Mutations in a minibinder against a bacterial PIN domain-containing protein

The target was a bacterial PIN domain-containing protein with this sequence: MKNTLVDAGPLIALFDKDDIYHKQMLEFLKSYNCHLYTTWPVITETLYVLSFSTEVQLDFLSWLDRGGLRVLNFDQNILKRVIDLTKKYNDLAADFADASLVAVAEREDIKDIVSIDSDFNLYQTKKGTFLNNIFISS

The starting minibinder had 66 residues: SIYRAVFDAAYEKGDAMNRVIFDAISTLLDMRDNGASPDELQAVLDGYREKFREAREEDERERARQ

Predicted starting complex, target first:
Amino acid sequence: MKNTLVDAGPLIALFDKDDIYHKQMLEFLKSYNCHLYTTWPVITETLYVLSFSTEVQLDFLSWLDRGGLRVLNFDQNILKRVIDLTKKYNDLAADFADASLVAVAEREDIKDIVSIDSDFNLYQTKKGTFLNNIFISS
Amino acid sequence: SIYRAVFDAAYEKGDAMNRVIFDAISTLLDMRDNGASPDELQAVLDGYREKFREAREEDERERARQ
Repeated sequence: MKNTLVDAGPLIALFDKDDIYHKQMLEFLKSYNCHLYTTWPVITETLYVLSFSTEVQLDFLSWLDRGGLRVLNFDQNILKRVIDLTKKYNDLAADFADASLVAVAEREDIKDIVSIDSDFNLYQTKKGTFLNNIFISS
Repeated sequence: SIYRAVFDAAYEKGDAMNRVIFDAISTLLDMRDNGASPDELQAVLDGYREKFREAREEDERERARQ
């Protein structure tokens, strides 16, 4: 199984049936064989967008509680890396959640991400590479 | 909710379980949108018991390899 990051967009799509990617994301996850990882900034962003319904937020939190999604540790070293990424990409109004994903990807050597609308091709890792979006490629 | 009913029925954690969970959610949401009763939804969810068992066994094998 591949280790795969997930951004807020896919998580929102899974739990909000009015999202335009809702059915596509369900189809993707029922067939894709991976270990799903994210960060707490992504979780917070997802909950903010799902704030239209406490019931939907509880659906997401229940899945998270049951280990459907693994949350990678956000320590001081990740924060230092997020600061560097934010400085480097300051003209892009760096998304804190996006920067957290790039930072943990570097630490864990994870190459793949599930993302809908994020500009991960704009954030270069320390190795000079970009995360590979396996949901919406190129 | 359909999500939490599926999570309760699956019980166990794992990546193979996630695939079966979202298969069940997709199926039950489609059925509800087409007018299925709560009893019909529960009957279909109950029919996932074998798939949940198979997924749990696959996840247990994966954990043993780690």

All structures and all gains or losses in binding described here were computed, and none was checked by experiment.

Round 1 tested N18K in the binder's second helix. Asn18 lay against target Trp63 and Gly68, hydrogen bonding to the tryptophan and to the glycine backbone. The mutation was predicted to weaken binding greatly, so the starting design remained the parent sequence, the one on which the next variant was built. The variant could not be placed reliably on the target. Lysine was probably too long to reproduce the close hydrogen bonds of the small, neutral amide.

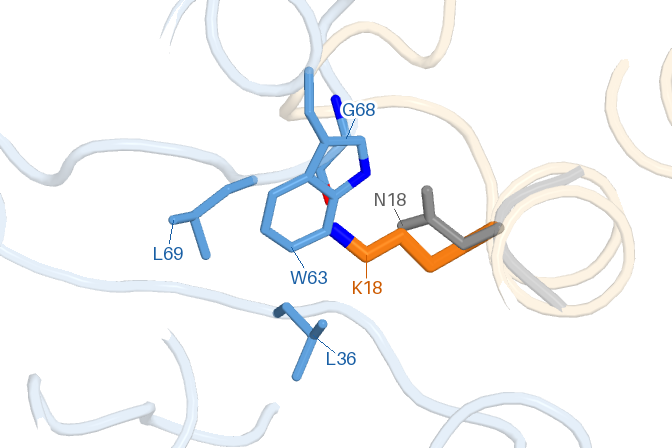
N18K overlaid on the parent's pose near target Leu36, Trp63, Gly68 and Leu69, with the old side chain in gray, the new one in orange and target residues in blue. Here and below, any dashes link polar atoms that lie close in one sampled model; a bond that most other predictions lack is treated as absent in the text.

Round 2 made D23Q in the same helix, where Asp23 formed a salt bridge with target Lys30. Predicted binding stayed about the same, and the mutation was not kept. Gln23 still rested against Lys30 without the charge pair, suggesting that the salt bridge added little.

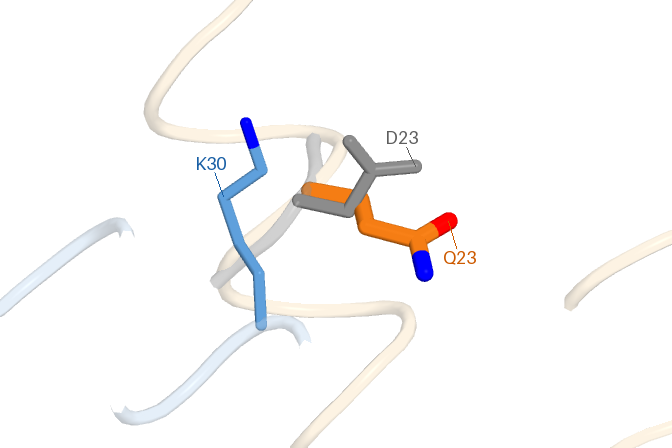
D23Q beside target Lys30.

In round 3, R4A shortened a first-helix arginine that formed salt bridges with target Glu55 and Asp59 and touched Ser62. This was predicted to leave binding essentially unchanged, and the parent sequence stood. Ala4 only grazed Asp59, and a few contacts shifted elsewhere. The salt bridges may have repaid little more than the cost of drawing their charges out of water.

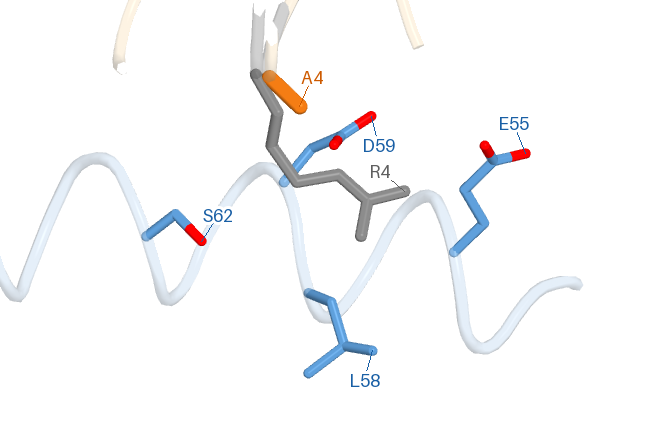
R4A with target Glu55, Leu58, Asp59 and Ser62.

Round 4 combined F7Q and D8P in the first helix. Phe7 sat against target Phe15, Ser62 and Trp63 and had a backbone hydrogen bond to Arg66, while Asp8 formed a salt bridge with that arginine. The pair was predicted to weaken binding severely and was dropped. No dependable bound structure emerged. Losing the aromatic ring and putting proline inside a helix were both plausible causes, and this round could not separate them.

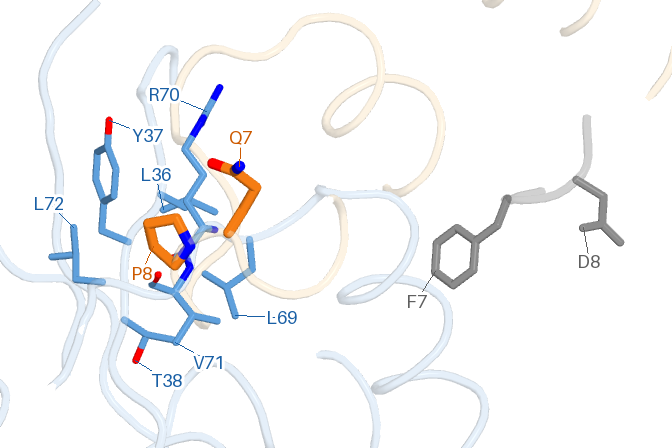
F7Q and D8P overlaid on the parent's pose, with target Leu36 to Thr38 and Leu69 to Leu72.

Round 5 introduced Y3D, also in the first helix. Tyr3 contacted target Leu14, Phe15 and Asp59 and hydrogen bonded to the Leu14 backbone. Binding was predicted to weaken sharply, so tyrosine stayed. The variant's position on the target was too uncertain to read contacts from. Aspartate presumably gave up the ring's packing while bringing a negative charge close to target Asp59.

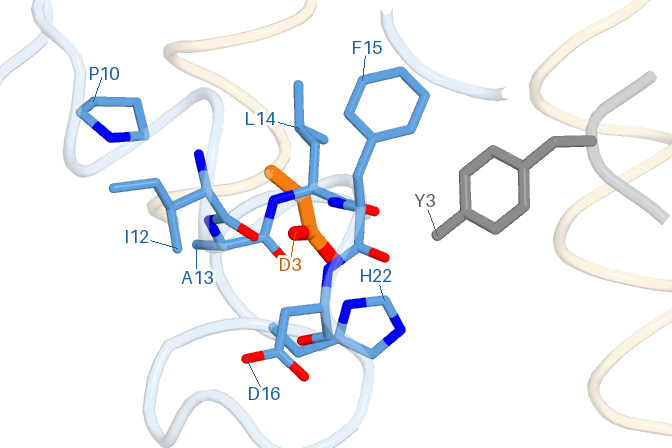
Y3D overlaid on the parent's pose, with target residues including Leu14, Phe15, Asp16 and His22.

Round 6 tested D15P near the start of the second helix. Asp15 touched target Met1, Cys34 and His35, with a hydrogen bond to His35 and a salt bridge to Arg70. The mutation was predicted to strengthen binding and entered the parent sequence. Pro15 lost both polar bonds but kept the packing, while binder Glu62 gained a contact with target Met1 and binder Lys13 one with target Gly68. Proline often suits the first turn of a helix, and here it may have offered a rigid surface that was easier to bury than a carboxylate.

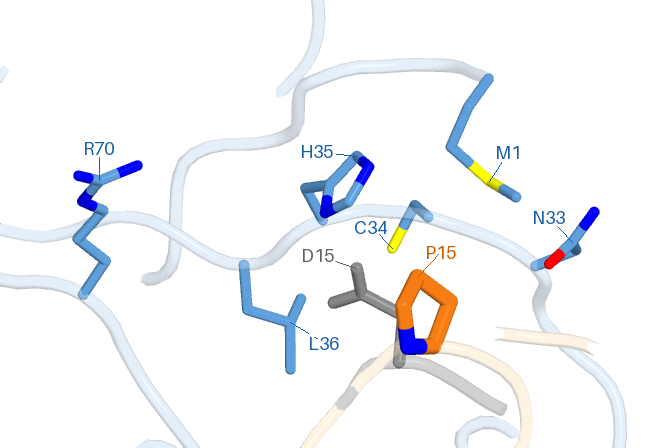
D15P with target residues including Met1, Cys34, His35 and Arg70.

Round 7 paired K13A, in the loop between the first two helices, with T27V in the second helix. Lys13 lay along target Arg66, Gly67 and Gly68, its positive charge close to the arginine's, whereas Thr27 had no lasting contact with the target. Together the mutations were predicted to strengthen binding, and both were carried forward. Ala13 touched Gly67, and its backbone hydrogen bonded to that of Arg66. Val27 likewise had no lasting contact. Relief of charge repulsion was a likely explanation, although an indirect contribution from the valine could not be excluded.

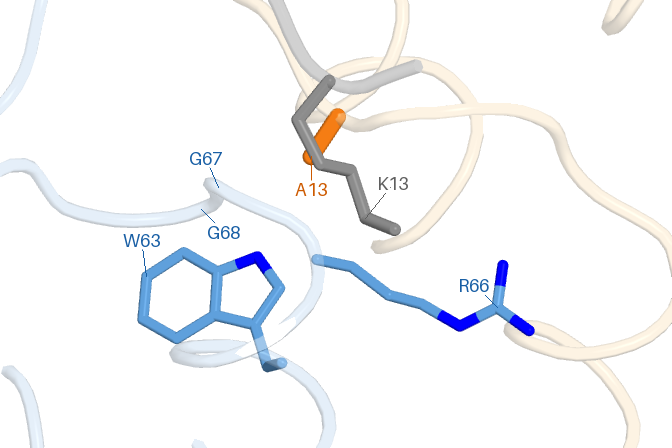
K13A with target Trp63, Arg66, Gly67 and Gly68.

In round 8, Y11G removed a side chain in the same loop that only brushed target Arg66. Binding was predicted to strengthen, and this variant became the parent sequence. Gly11 made a backbone hydrogen bond to Arg66, and binder Ala13 settled against the same arginine, though binder Arg19 lost its hydrogen bond to target Asn33. Glycine's conformational freedom probably let the loop fit more closely around Arg66.

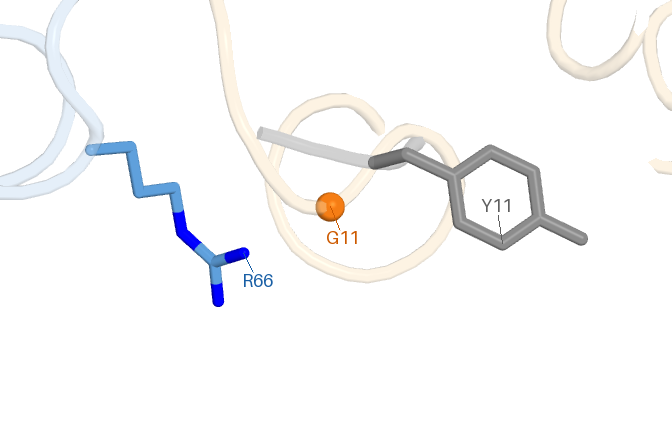
Y11G beside target Arg66.

Round 9 tried R4V, with binder Arg4 still paired with target Glu55 and Asp59 and touching Ser62. No appreciable change in binding was predicted, and arginine was retained. Val4 barely reached Asp59 and Ser62, while binder Ser1 picked up a contact with Glu55. As with alanine, the salt bridges appeared dispensable.

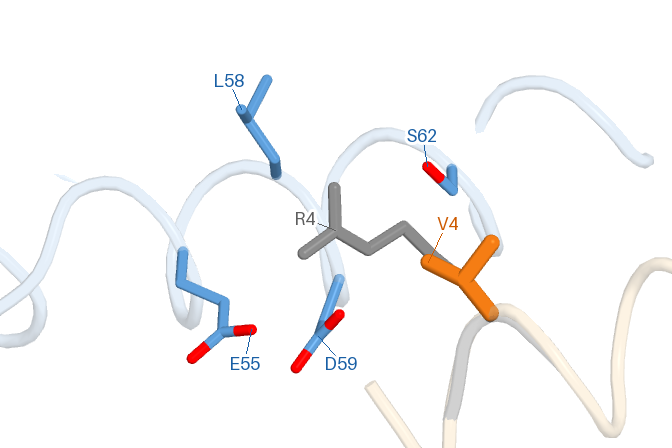
R4V with target Glu55, Leu58, Asp59 and Ser62.

Round 10 made L29Q farther along the second helix, where Leu29 had only a glancing contact with target His22. The mutation was predicted neither to strengthen nor to weaken binding noticeably, and it was set aside. Gln29 hydrogen bonded to His22, binder Asp30 formed a salt bridge with target Lys23, and binder Glu62 hydrogen bonded to target His35. These additions brought no evident benefit, perhaps because water competed well for the same groups.

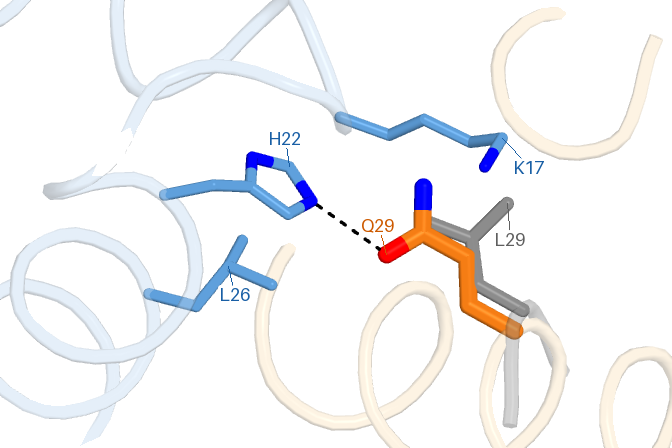
L29Q with target Lys17, His22 and Leu26.

Round 11 tested N18D, at the binder asparagine that hydrogen bonded to target Trp63 and the Gly68 backbone. It was predicted to weaken binding and was not adopted. Asp18 kept its interactions with Trp63 but lost the bond to Gly68. Aspartate matches asparagine in size but cannot donate a hydrogen bond to a backbone carbonyl. Taken with the lysine result, this suggested that the site needed a short side chain able both to donate and to accept.

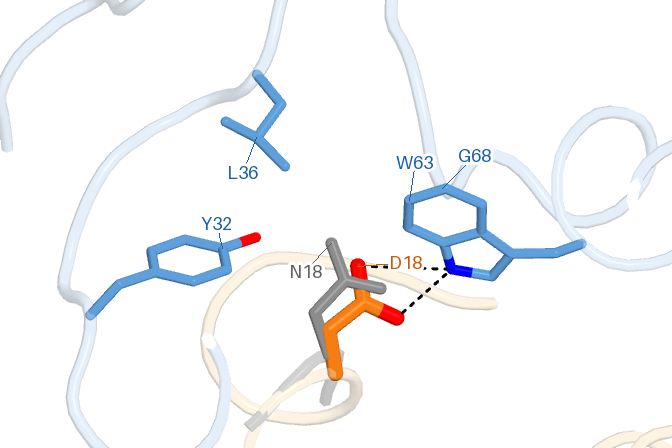
N18D with target Tyr32, Leu36, Trp63 and Gly68.

Round 12 combined F22Q and S26Q in the second helix. Phe22 nestled among target Leu14, Phe15, Leu26, Leu29 and Trp63, while binder Ser26 skimmed target Leu26 and Lys30. A large weakening of binding was predicted, and the parent sequence was unchanged. Gln22 still met the three leucines but lost Phe15 and Trp63. Gln26 lay against target Leu26 and hydrogen bonded to Lys30, while binder Tyr3, Arg4 and Gly11 each lost an interaction. A polar amide in the hydrophobic patch seemed the likelier cause, though neither mutation was tested alone.

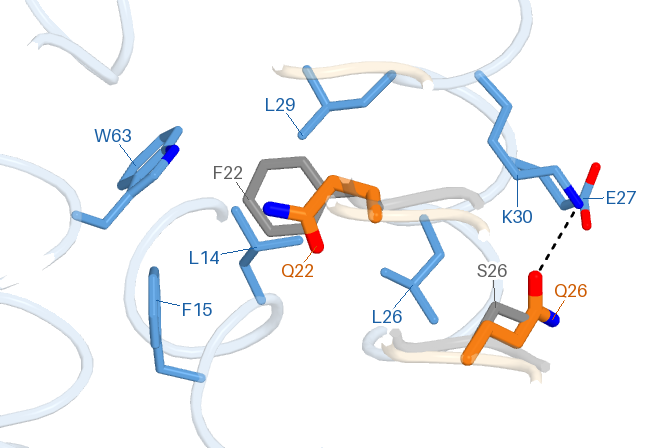
F22Q and S26Q with target residues including Leu14, Phe15, Leu26, Leu29, Lys30 and Trp63.

In round 13, R32E reversed the charge of a second-helix residue in faint contact with target Lys17. Predicted binding hardly moved, and the mutation was left out. Glu32 was just as marginal a neighbor of Lys17 and formed no salt bridge, so the position was probably too peripheral for its charge to matter.

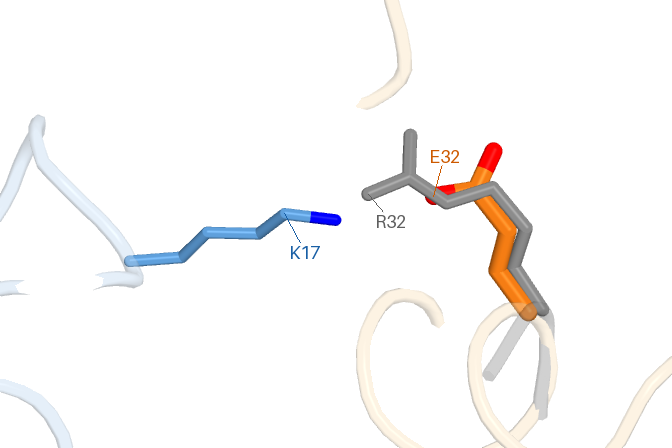
R32E beside target Lys17.

Round 14 brought together P15E and L29Y. Binder Pro15 rested on target Met1, Cys34 and His35, and binder Leu29 grazed target His22. The combination was predicted to weaken binding, and neither change was kept. Glu15 regained the bonds to His35 and Arg70 that aspartate had made but lost contact with Cys34, while Tyr29 leaned on target Lys17. The result fitted a preference for proline over an acid at position 15, although the tyrosine may have shared responsibility.

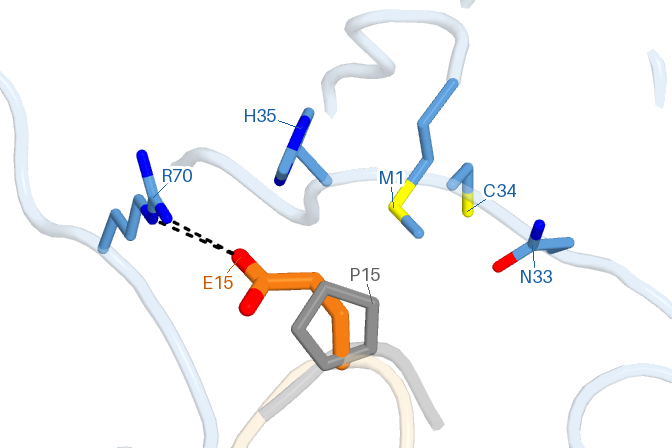
P15E with target Met1, Asn33, Cys34, His35 and Arg70.

Round 15 tested A16S with I25W, both in the second helix. Ala16 lightly touched target Asn33, as Ile25 did target Leu26. These mutations were predicted to weaken binding greatly and were discarded. Ser16 had no persistent contact. Trp25 pressed against target Phe15 and Leu26, and binder Phe7 and Phe22 both lost contact with Phe15. The bulky indole may have crowded out the existing aromatic packing, but its effect was not separated from the serine's.

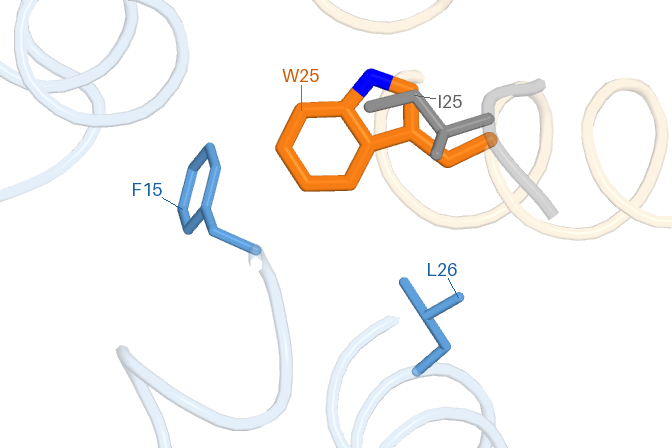
I25W with target Phe15 and Leu26.

Round 16 made Y3L, replacing the binder tyrosine that touched target Leu14, Phe15 and Asp59 and hydrogen bonded to the Leu14 backbone. Binding was predicted to weaken, so the parent sequence was retained. Leu3 still touched Phe15 and Asp59 but lost both interactions with Leu14. The penalty was smaller than with aspartate, suggesting that a hydrophobic side chain did part of the job, while tyrosine's reach and hydroxyl did the rest.

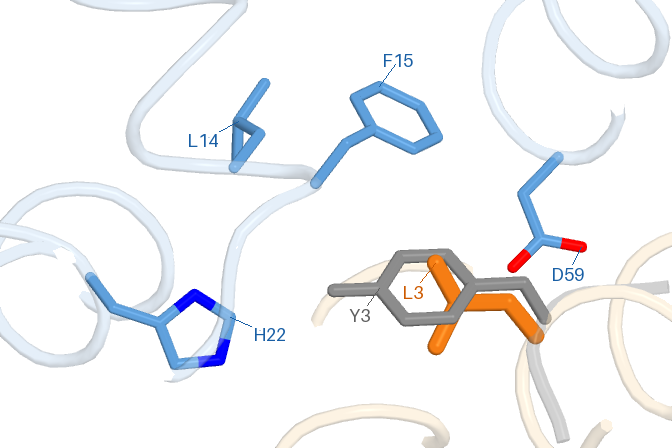
Y3L with target Leu14, Phe15, His22 and Asp59.

The best design overall was the round 8 variant, carrying Y11G, K13A, D15P and T27V. Together these were predicted to strengthen binding greatly relative to the start.

Its sequence was: SIYRAVFDAAGEAGPAMNRVIFDAISVLLDMRDNGASPDELQAVLDGYREKFREAREEDERERARQ

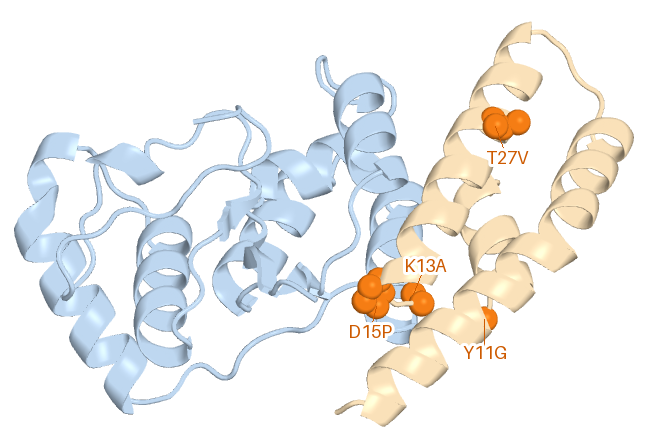
The whole final complex, with the target in pale blue, the binder in pale orange and the side chains that differ from the start as orange spheres.

Against this target, the predictions favored aromatic side chains at binder positions 3, 7 and 22, covering the hydrophobic surface formed by target Leu14, Phe15, Leu26, Leu29 and Trp63. The evidence was most direct for Tyr3, since Phe7 and Phe22 were changed only in double mutants. Binder position 18 did best as asparagine, bridging target Trp63 and the Gly68 backbone. The favored design also had small, uncharged loop residues at 11 and 13, whose backbones bonded to target Arg66, and proline at 15 against target Met1, Cys34 and His35.

Adding or removing polar contacts at binder positions 4, 23 and 29, or reversing the charge at 32, made little predicted difference. The predictions argued against polar replacements for the aromatic residues and against a charge at 18. More tentatively, they disfavored an acid at 15, a positive charge at 13, proline within the first helix and extra bulk at 25.